The binder covers a patch of β-strands and an adjoining loop on the large ribosomal subunit protein bL21 from Chlorobiales. The patch mixes exposed hydrophobic side chains with polar and charged ones.

Target sequence: MRALVEISDKQFFVTEGEKLFVPTQKAEAGDTLTFEKVLLQSDGAAASLSPSCKVTAKLLRHIKGDKVTVFKKKRRKRYRVTRGHRQGFSEIEILSVA

Starting binder, a 77-residue minibinder: SRMLFRLLKRMALQLIRLAIRLMRRKGKSRESIRRLRRSYRYVEGMSDAGVSDAEVAEFGQEALDYYDMVRELRASQ

Backbone model:
């Protein structure tokens, strides 16, 4: 079962059993997340534009994915533009598309 | 919807480009790569004018097939 799901204003193709990185979610490792904004669903043969399914996922971990760790340059120059936000991702595992 | 079609088109183009890069890295046949390049040009030239929901759904399935191809290429490493 495959779907196109919107997570944090980004769109992802997902399949059951897949792991992927998404924008940081407000949850802890081991928590179950449900995403209801499904744009398209496919059973492998035909796609539906009006799915009634939801995507259930398990949060595995949070990942720091940014050069914010470049300590000396972050406050003086071009990194000044990043406003000190935390760039991170959450790794999730798709449990079901149903 | 034209918006969903445009999104799927953009995603499909990105997936095809990635699949080509992965195939080159893995030494896949020139014929397989050429087939993907033809697919890229075909998708790139698709118009959203008058596109029906059925056509969007059909293309959505095609985009999912490119997504599966990329997943298989990554898993074979």
């Amino acid at each position: 079962m495959r779907a196109l799901v919107e997570i944090s204003d980004k769109q992802f193709f997902v399949t059951e059993g897949e792991k992927l990185f998404v924008p940081t979610q407000k949850a802890e490792a081991g928590d179950t997340l449900t995403f209801e904004k499904v744009l398209l669903q496919s059973d492998g043969a035909a796609a539906s534009l009006s799915p009634s399914c939801k995507v259930t996922a398990k949060l595995l971990r949070h990942i720091k994915g940014d050069k914010v760790t470049v300590f000396k340059k972050k406050r003086r120059k071009r990194y000044r533009v990043t406003r000190g936000h935390r760039q991170g991702f959450s790794e999730i595992e798709i449990l079901s598309v149903a | 919807s034209r918006m969903l079609f445009r999104l799927l088109k953009r995603m499909a183009l990105q997936l095809i480009r990635l699949a080509i890069r992965l195939m080159r890295r893995k030494g896949k046949s020139r014929e397989s790569i050429r087939r993907l390049r033809r697919s890229y040009r075909y998708v790139e030239g698709m118009s959203d004018a008058g596109v029906s929901d059925a056509e969007v759904a059909e293309f959505g399935q095609e985009a999912l097939d490119y997504y599966d191809m990329v997943r298989e290429l990554r898993a074979s490493q």

Helices 1 and 3 of the binder face this surface. Every structure and every change in binding described here is computed, and none has been checked by measurement. Each step makes replacements in the template, the best binder so far.

## Step 1: Both contact helices

Binder Leu4, Leu7 and Leu15 rest on target Leu39, Gln11 and Phe13, respectively. Binder Tyr67 lies against target Phe13 and Val14 and hydrogen-bonds to Glu18 and the Phe13 backbone. Is Leu4Met + Leu7Tyr + Leu15Asp + Tyr67Leu good or bad for predicted binding?

Result: Very bad. No reliable bound structure emerges. A charge beside target Phe13 may be costly, but the four replacements cannot be separated.

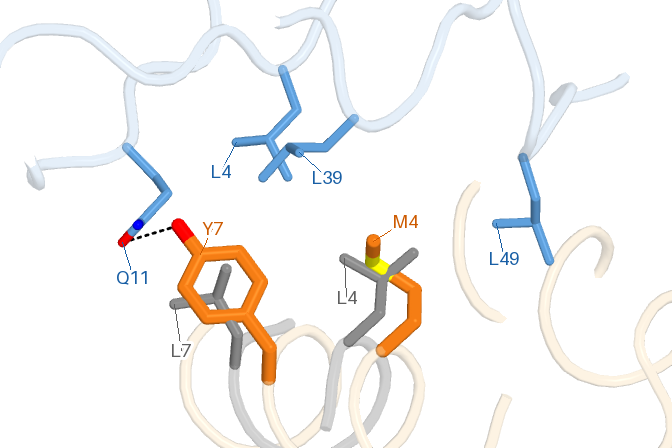
Leu7Tyr and Leu4Met near target Leu4, Gln11, Leu39 and Leu49, with old side chains gray, new ones orange and target residues blue. Each close-up shows one of several predicted models, with close polar atoms joined by dashes; a bond that most other predictions lack is treated as absent in the text.

## Step 2: Position 8

Binder Leu8, in helix 1, sits against target Phe13. What happens to predicted affinity with Leu8Glu?

Result: It falls sharply, and the binder cannot be placed with confidence. Burying a carboxylate among hydrophobic side chains probably strips away its water without supplying a partner.

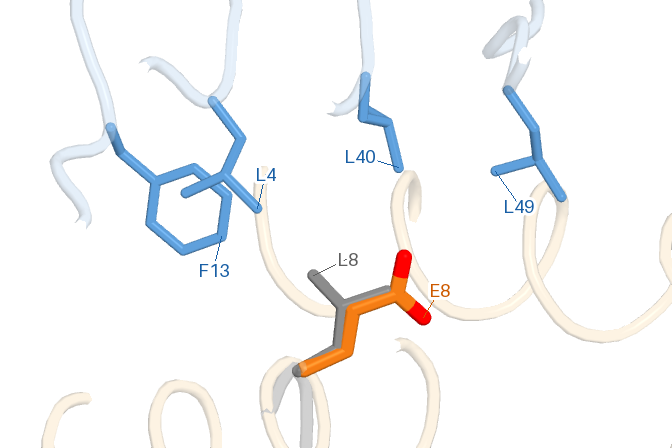
Leu8Glu overlaid on the template, with target Leu4, Phe13, Leu40 and Leu49.

## Step 3: Position 7

Neighboring binder Leu7 leans on target Gln11. Is the predicted effect of Leu7Ser positive, negative or null?

Result: Essentially null, so the template stays. Serine only grazes Gln11, which suggests that the leucine contact contributes little.

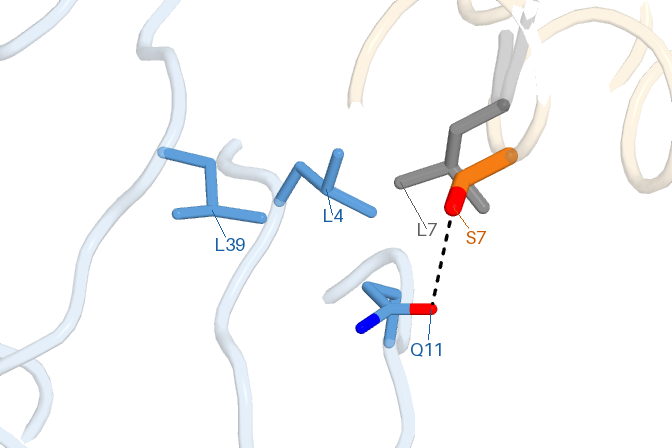
Leu7Ser with target Leu4, Gln11 and Leu39.

## Step 4: Small side chains

Binder Leu7 meets target Gln11, and binder Gly60 just reaches Leu40. Binder Tyr67 contacts target Phe13, Val14 and Glu18, while binder Asp68 forms a salt bridge with Arg2. Would Leu7Ala + Gly60Ala + Tyr67Ser + Asp68Gly make a poorer predicted binder?

Result: Yes, a much poorer one. Binder Ala7 still meets Gln11, but Ser67 and Gly68 only brush target Phe13 and Arg2. New contacts elsewhere do not compensate. The lost salt bridge may matter, as may glycine's tendency to loosen a helix.

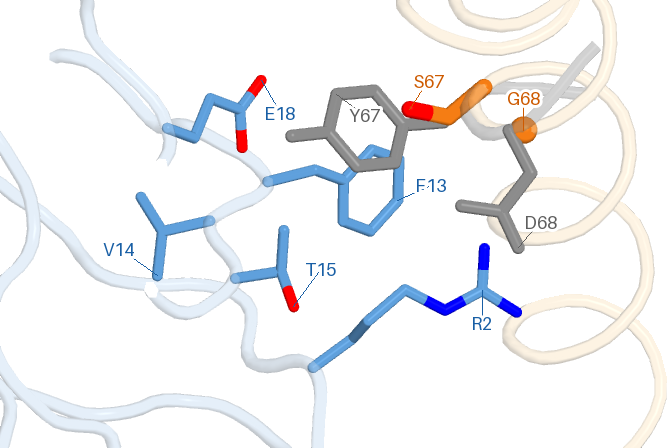
Tyr67Ser and Asp68Gly with target Arg2, Phe13, Val14, Thr15 and Glu18.

## Step 5: Position 61

Binder Gln61, in helix 3, hydrogen-bonds to target Ser42. True or false: the Gln61Glu variant is predicted to bind less tightly than the template.

Result: False; it is predicted to bind more tightly and becomes the template. Glutamate keeps the Ser42 bond and adds a salt bridge to target Arg2. The gain likely comes from adding a complementary charge without changing shape.

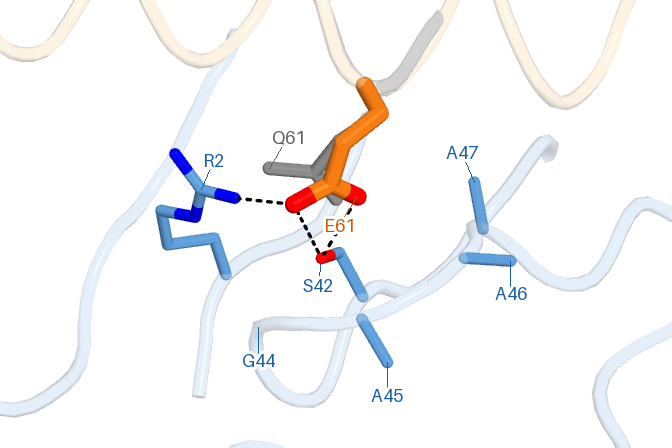
Gln61Glu with target Arg2, Ser42 and loop residues Gly44 to Ala47.

## Step 6: Four aliphatic residues

Binder Leu7, Leu8 and Val56 touch target Gln11, Phe13 and Leu49, respectively. Binder Leu64 lies on target Phe13 and Arg2, and its backbone hydrogen-bonds to that arginine. Will Leu7Lys + Leu8Arg + Val56Ala + Leu64Thr strengthen predicted binding?

Result: No, it is predicted to be far weaker, with no dependable pose. Another charge at position 8 is a suspect, although reduced hydrophobic cover at 56 and 64 could contribute.

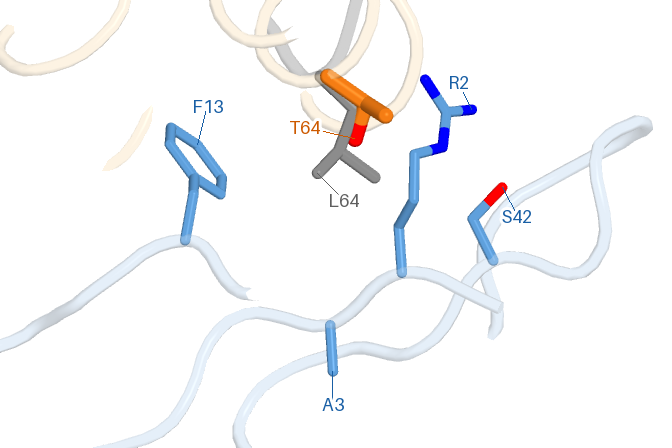
Leu64Thr overlaid on the template, with target Arg2, Ala3, Phe13 and Ser42.

## Step 7: Away from the interface

Binder Lys26 in helix 1, Tyr42 and Glu44 in helix 2, and Ala49 in a loop make no lasting target contact. Is Lys26Ala + Tyr42Arg + Glu44Arg + Ala49Lys good or bad for predicted binding?

Result: Good, and all four enter the template. The new residues also lack steady contact with the target, so contacts do not explain the gain. An effect on the binder's own fold is possible.

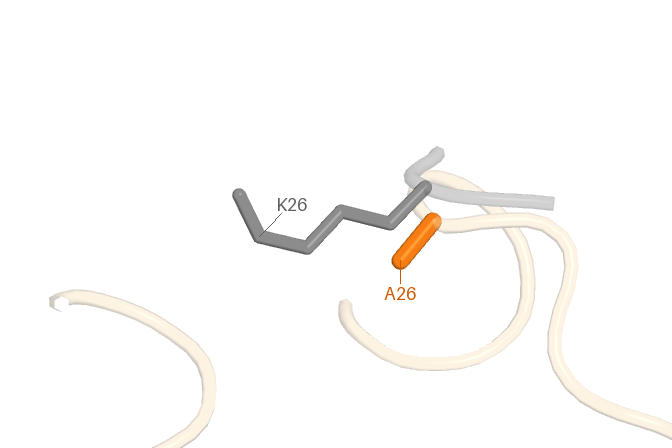
Lys26Ala, with no target residue near enough to draw.

## Step 8: Position 11

Binder Met11, in helix 1, nestles against target Leu4, Gln11 and Phe13. How does predicted affinity respond to Met11Lys?

Result: It holds steady, and methionine stays. Lysine loses target Leu4 but still lies along Gln11 and Phe13, adding a hydrogen bond to the Gln11 backbone. The position seems open enough to accommodate a charged tip.

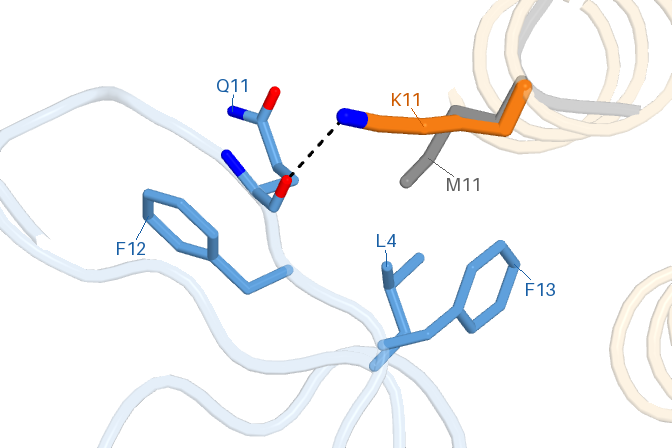
Met11Lys with target Leu4, Gln11, Phe12 and Phe13.

## Step 9: Position 61 again

Binder Glu61 pairs with target Arg2 and hydrogen-bonds to Ser42 and the Ala47 backbone. Is the predicted effect of Glu61Ile positive, negative or null?

Result: Roughly null, and glutamate stays. Isoleucine gives up the polar bonds and settles against target Ala46 and Ala47, while a few contacts elsewhere disappear. Hydrophobic contact with the loop can apparently substitute for the salt bridge.

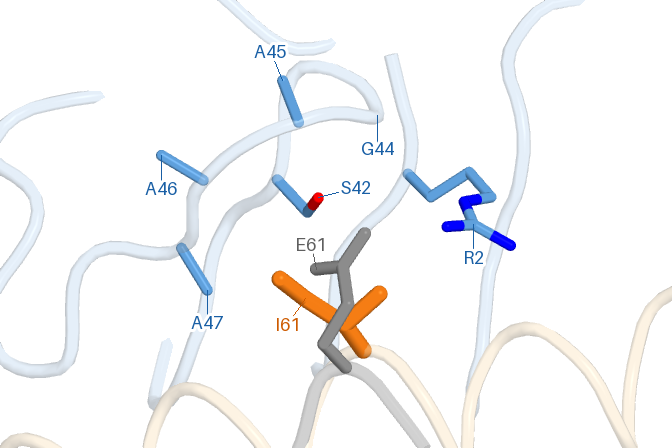
Glu61Ile with target Arg2, Ser42 and loop residues Gly44 to Ala47.

## Step 10: Position 64 and distant sites

Binder Leu64 contacts target Arg2, Phe13 and Leu40, whereas binder Met23, Arg30 and Arg42 have no steady partner on the target. Suppose Met23Ala + Arg30Glu + Arg42Tyr + Leu64Phe were present. Would predicted binding be poorer?

Result: Yes, poorer. Phenylalanine also reaches target Ala3 and Ser42, but its backbone bond to Arg2 is gone, and binder Ala63 and Tyr67 lose contacts. The ring may displace helix 3, though the distant replacements could share the blame.

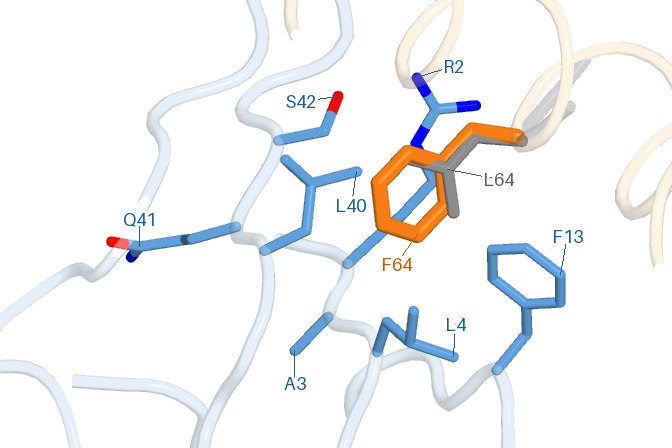
Leu64Phe with target Arg2, Ala3, Phe13, Leu40 and Ser42.

## Step 11: Position 67

Binder Tyr67 covers target Phe13 and Val14 and hydrogen-bonds to Glu18 and the Thr15 backbone. True or false: Tyr67Ser is predicted to bind less tightly.

Result: False; predicted binding is roughly equal, and the template is unchanged. Serine keeps only the Phe13 contact, but binder Arg71 gains a hydrogen bond to target Thr15 and a contact with Glu18, perhaps compensating. Tyr67Ser alone is therefore unlikely to explain step 4.

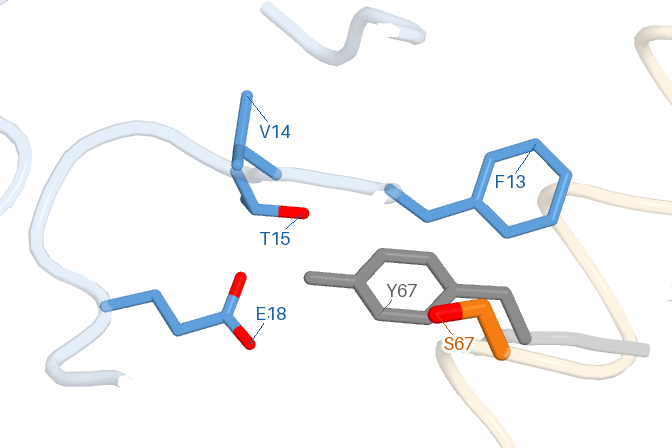
Tyr67Ser with target Phe13, Val14, Thr15 and Glu18.

## Step 12: Position 53

Binder Asp53, early in helix 3, rests against target Leu49. Will Asp53Ser let the binder engage more strongly in the prediction?

Result: No, about as strongly, so aspartate stays. Serine scarcely reaches Leu49, suggesting that neither this contact nor the charge is essential.

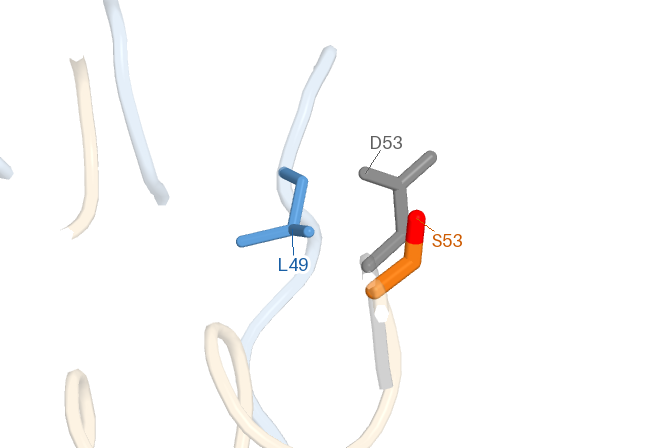
Asp53Ser beside target Leu49.

## Step 13: Position 11 again

Binder Met11 still spans target Leu4, Gln11 and Phe13. Is Met11Gly good or bad for predicted binding?

Result: Neither, and the template stands. Glycine only skims target Phe13, while binder Arg71 forms a salt bridge with target Glu18 and binder Tyr67 loses its bond there. With both lysine and glycine tolerated, methionine seems less important than its contacts suggest.

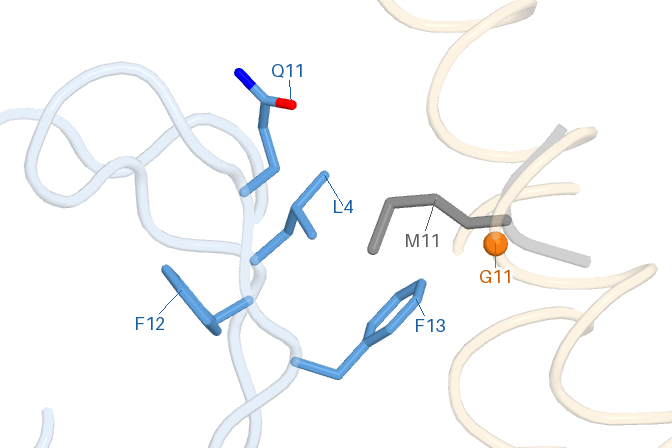
Met11Gly with target Leu4, Gln11, Phe12 and Phe13.

## Step 14: Position 53 again

Binder Asp53 has target Leu49 as its only partner. What happens to predicted affinity with Asp53Phe?

Result: It drops steeply, and no convincing complex forms. Phenylalanine might seem a natural match for leucine, but a bulky ring may fit poorly here, or suit the start of a helix less well than aspartate or serine.

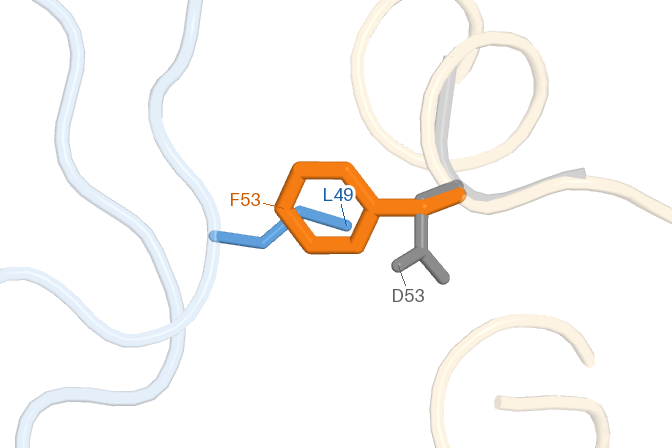
Asp53Phe overlaid on the template, beside target Leu49.

## Step 15: Position 8 and helix 3

Binder Leu8 contacts target Phe13 and Leu40. Binder Asp53 and Ala57 meet target Leu49, with Ala57 also touching Ala47, and binder Asp65 pairs with Arg2. Is the predicted effect of Leu8Val + Asp53Asn + Ala57Asp + Asp65Glu positive, negative or null?

Result: Strongly negative. Binder Asn53 and Asp57 keep their contacts, and Asp57 adds a bond to the target Leu49 backbone. However, the shorter valine loses Phe13, and binder Glu65 and Leu64 lose their bonds to Arg2. Weakening both regions probably outweighs the new bond.

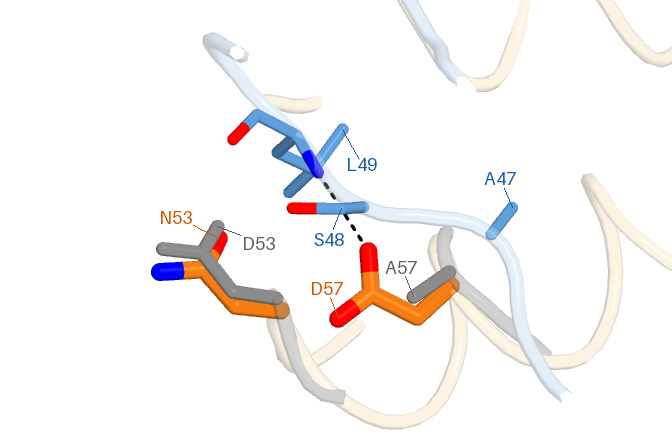
Ala57Asp and Asp53Asn with target Ala47, Ser48 and Leu49.

## Step 16: Position 15 and helix 3

Binder Leu15 touches target Phe13, and binder Ala57 touches Ala47 and Leu49. Binder Glu61 and Asp65 both pair with target Arg2. Would Leu15Phe + Ala57Arg + Glu61Tyr + Asp65Pro make a poorer predicted binder?

Result: Yes, far poorer, with no trustworthy placement. Two acidic partners of Arg2 are removed, and proline likely distorts helix 3, but no single cause is isolated.

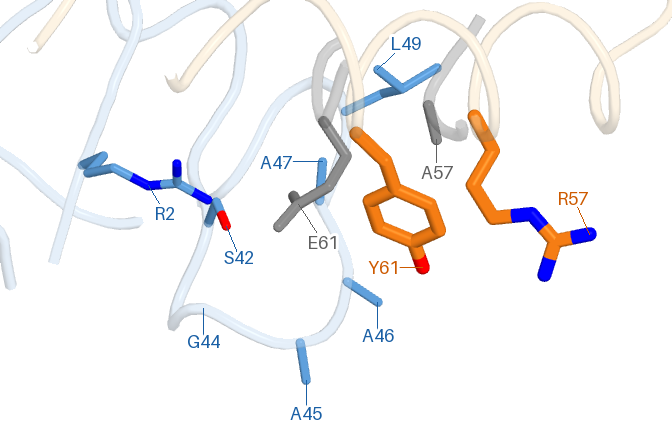
Glu61Tyr and Ala57Arg overlaid on the template, with target Arg2, Ser42, Gly44 to Ala47 and Leu49.

## Step 17: The far end of helix 3

Binder Leu64 lies among target Arg2, Phe13 and Leu40, and binder Tyr67 stretches from Phe13 to Glu18. Binder Asp68 pairs with target Arg2, and binder Arg71 rests on Thr15. True or false: Leu64Phe + Tyr67Phe + Asp68Glu + Arg71Ser is predicted to bind less tightly.

Result: True. Binder Glu68 keeps the salt bridge, but Phe64 again spreads out and lacks the backbone bond to target Arg2. Binder Phe67 retains only Phe13, and Ser71 loses contact. Removing both the tyrosine hydroxyl and the arginine may leave nothing to hold target Thr15 and Glu18.

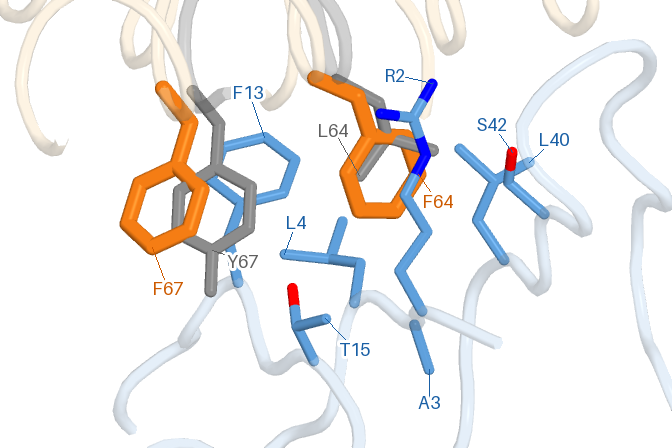
Leu64Phe and Tyr67Phe with target Arg2, Ala3, Phe13, Thr15, Leu40 and Ser42.

## Step 18: Larger side chains

Binder Leu7 meets target Gln11, and binder Leu8 meets Phe13 and Leu40. Binder Asp53 and Ala57 lie on target Leu49, with Ala57 also touching Ala47. Will Leu7Lys + Leu8Phe + Asp53Tyr + Ala57Leu strengthen predicted binding?

Result: No, it is predicted to be much weaker. Binder Lys7 gains a salt bridge to target Glu6, and Tyr53 and Leu57 sit against the loop. Yet binder Phe8 trades target Phe13 for Leu4 and Leu49, binder Glu61 loses its bonds to Arg2 and Ser42, and Leu64 loses its bond to Arg2. The added bulk probably shifts the binder.

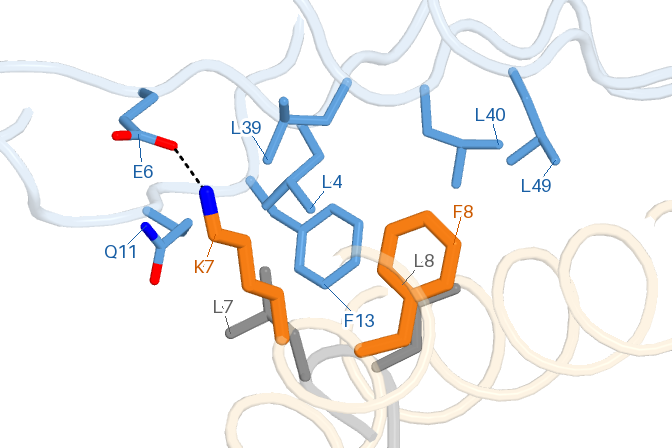
Leu8Phe and Leu7Lys with target Leu4, Glu6, Gln11, Phe13, Leu40 and Leu49.

## What the target wants

The best design carries Gln61Glu + Lys26Ala + Tyr42Arg + Glu44Arg + Ala49Lys. It is predicted to bind far better than the starting binder, with a confidently modelled interface.

Final sequence: SRMLFRLLKRMALQLIRLAIRLMRRAGKSRESIRRLRRSYRRVRGMSDKGVSDAEVAEFGEEALDYYDMVRELRASQ

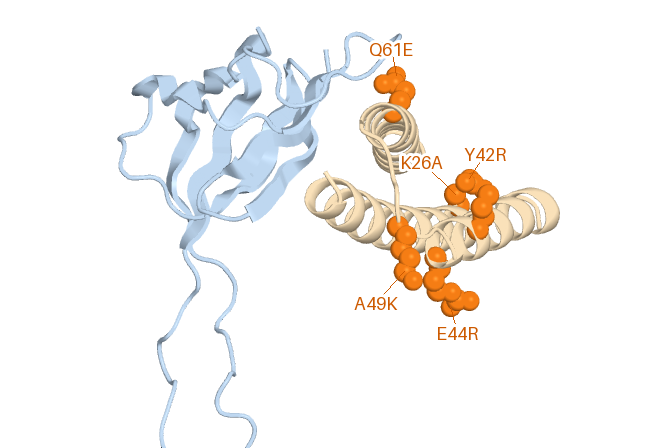
The final complex, with the target pale blue, the binder pale orange and side chains that differ from the start as orange spheres.

The predictions favor hydrophobic cover over target Phe13 and Leu40, with leucine at binder positions 8 and 64. The evidence is firmest at 8, since 64 changes only in combinations. They also favor acidic partners for target Arg2, supplied by binder Glu61, Asp65 and Asp68, although isoleucine serves about as well at 61 by contacting the loop.

Near target Leu49, compact residues at binder positions 53, 56 and 57 appear preferable. Binder positions 7, 11 and 67 each tolerate a much smaller side chain, though keeping a polar partner for target Thr15 and Glu18 at 67 or 71 seems prudent. The four distant replacements are favored only as a group.

The predictions argue against a charge at binder position 8, an aromatic ring at 53 and, less certainly, phenylalanine at 64 or proline within helix 3. Extra contacts do not appear to help when they come at the expense of those with target Phe13 and Arg2.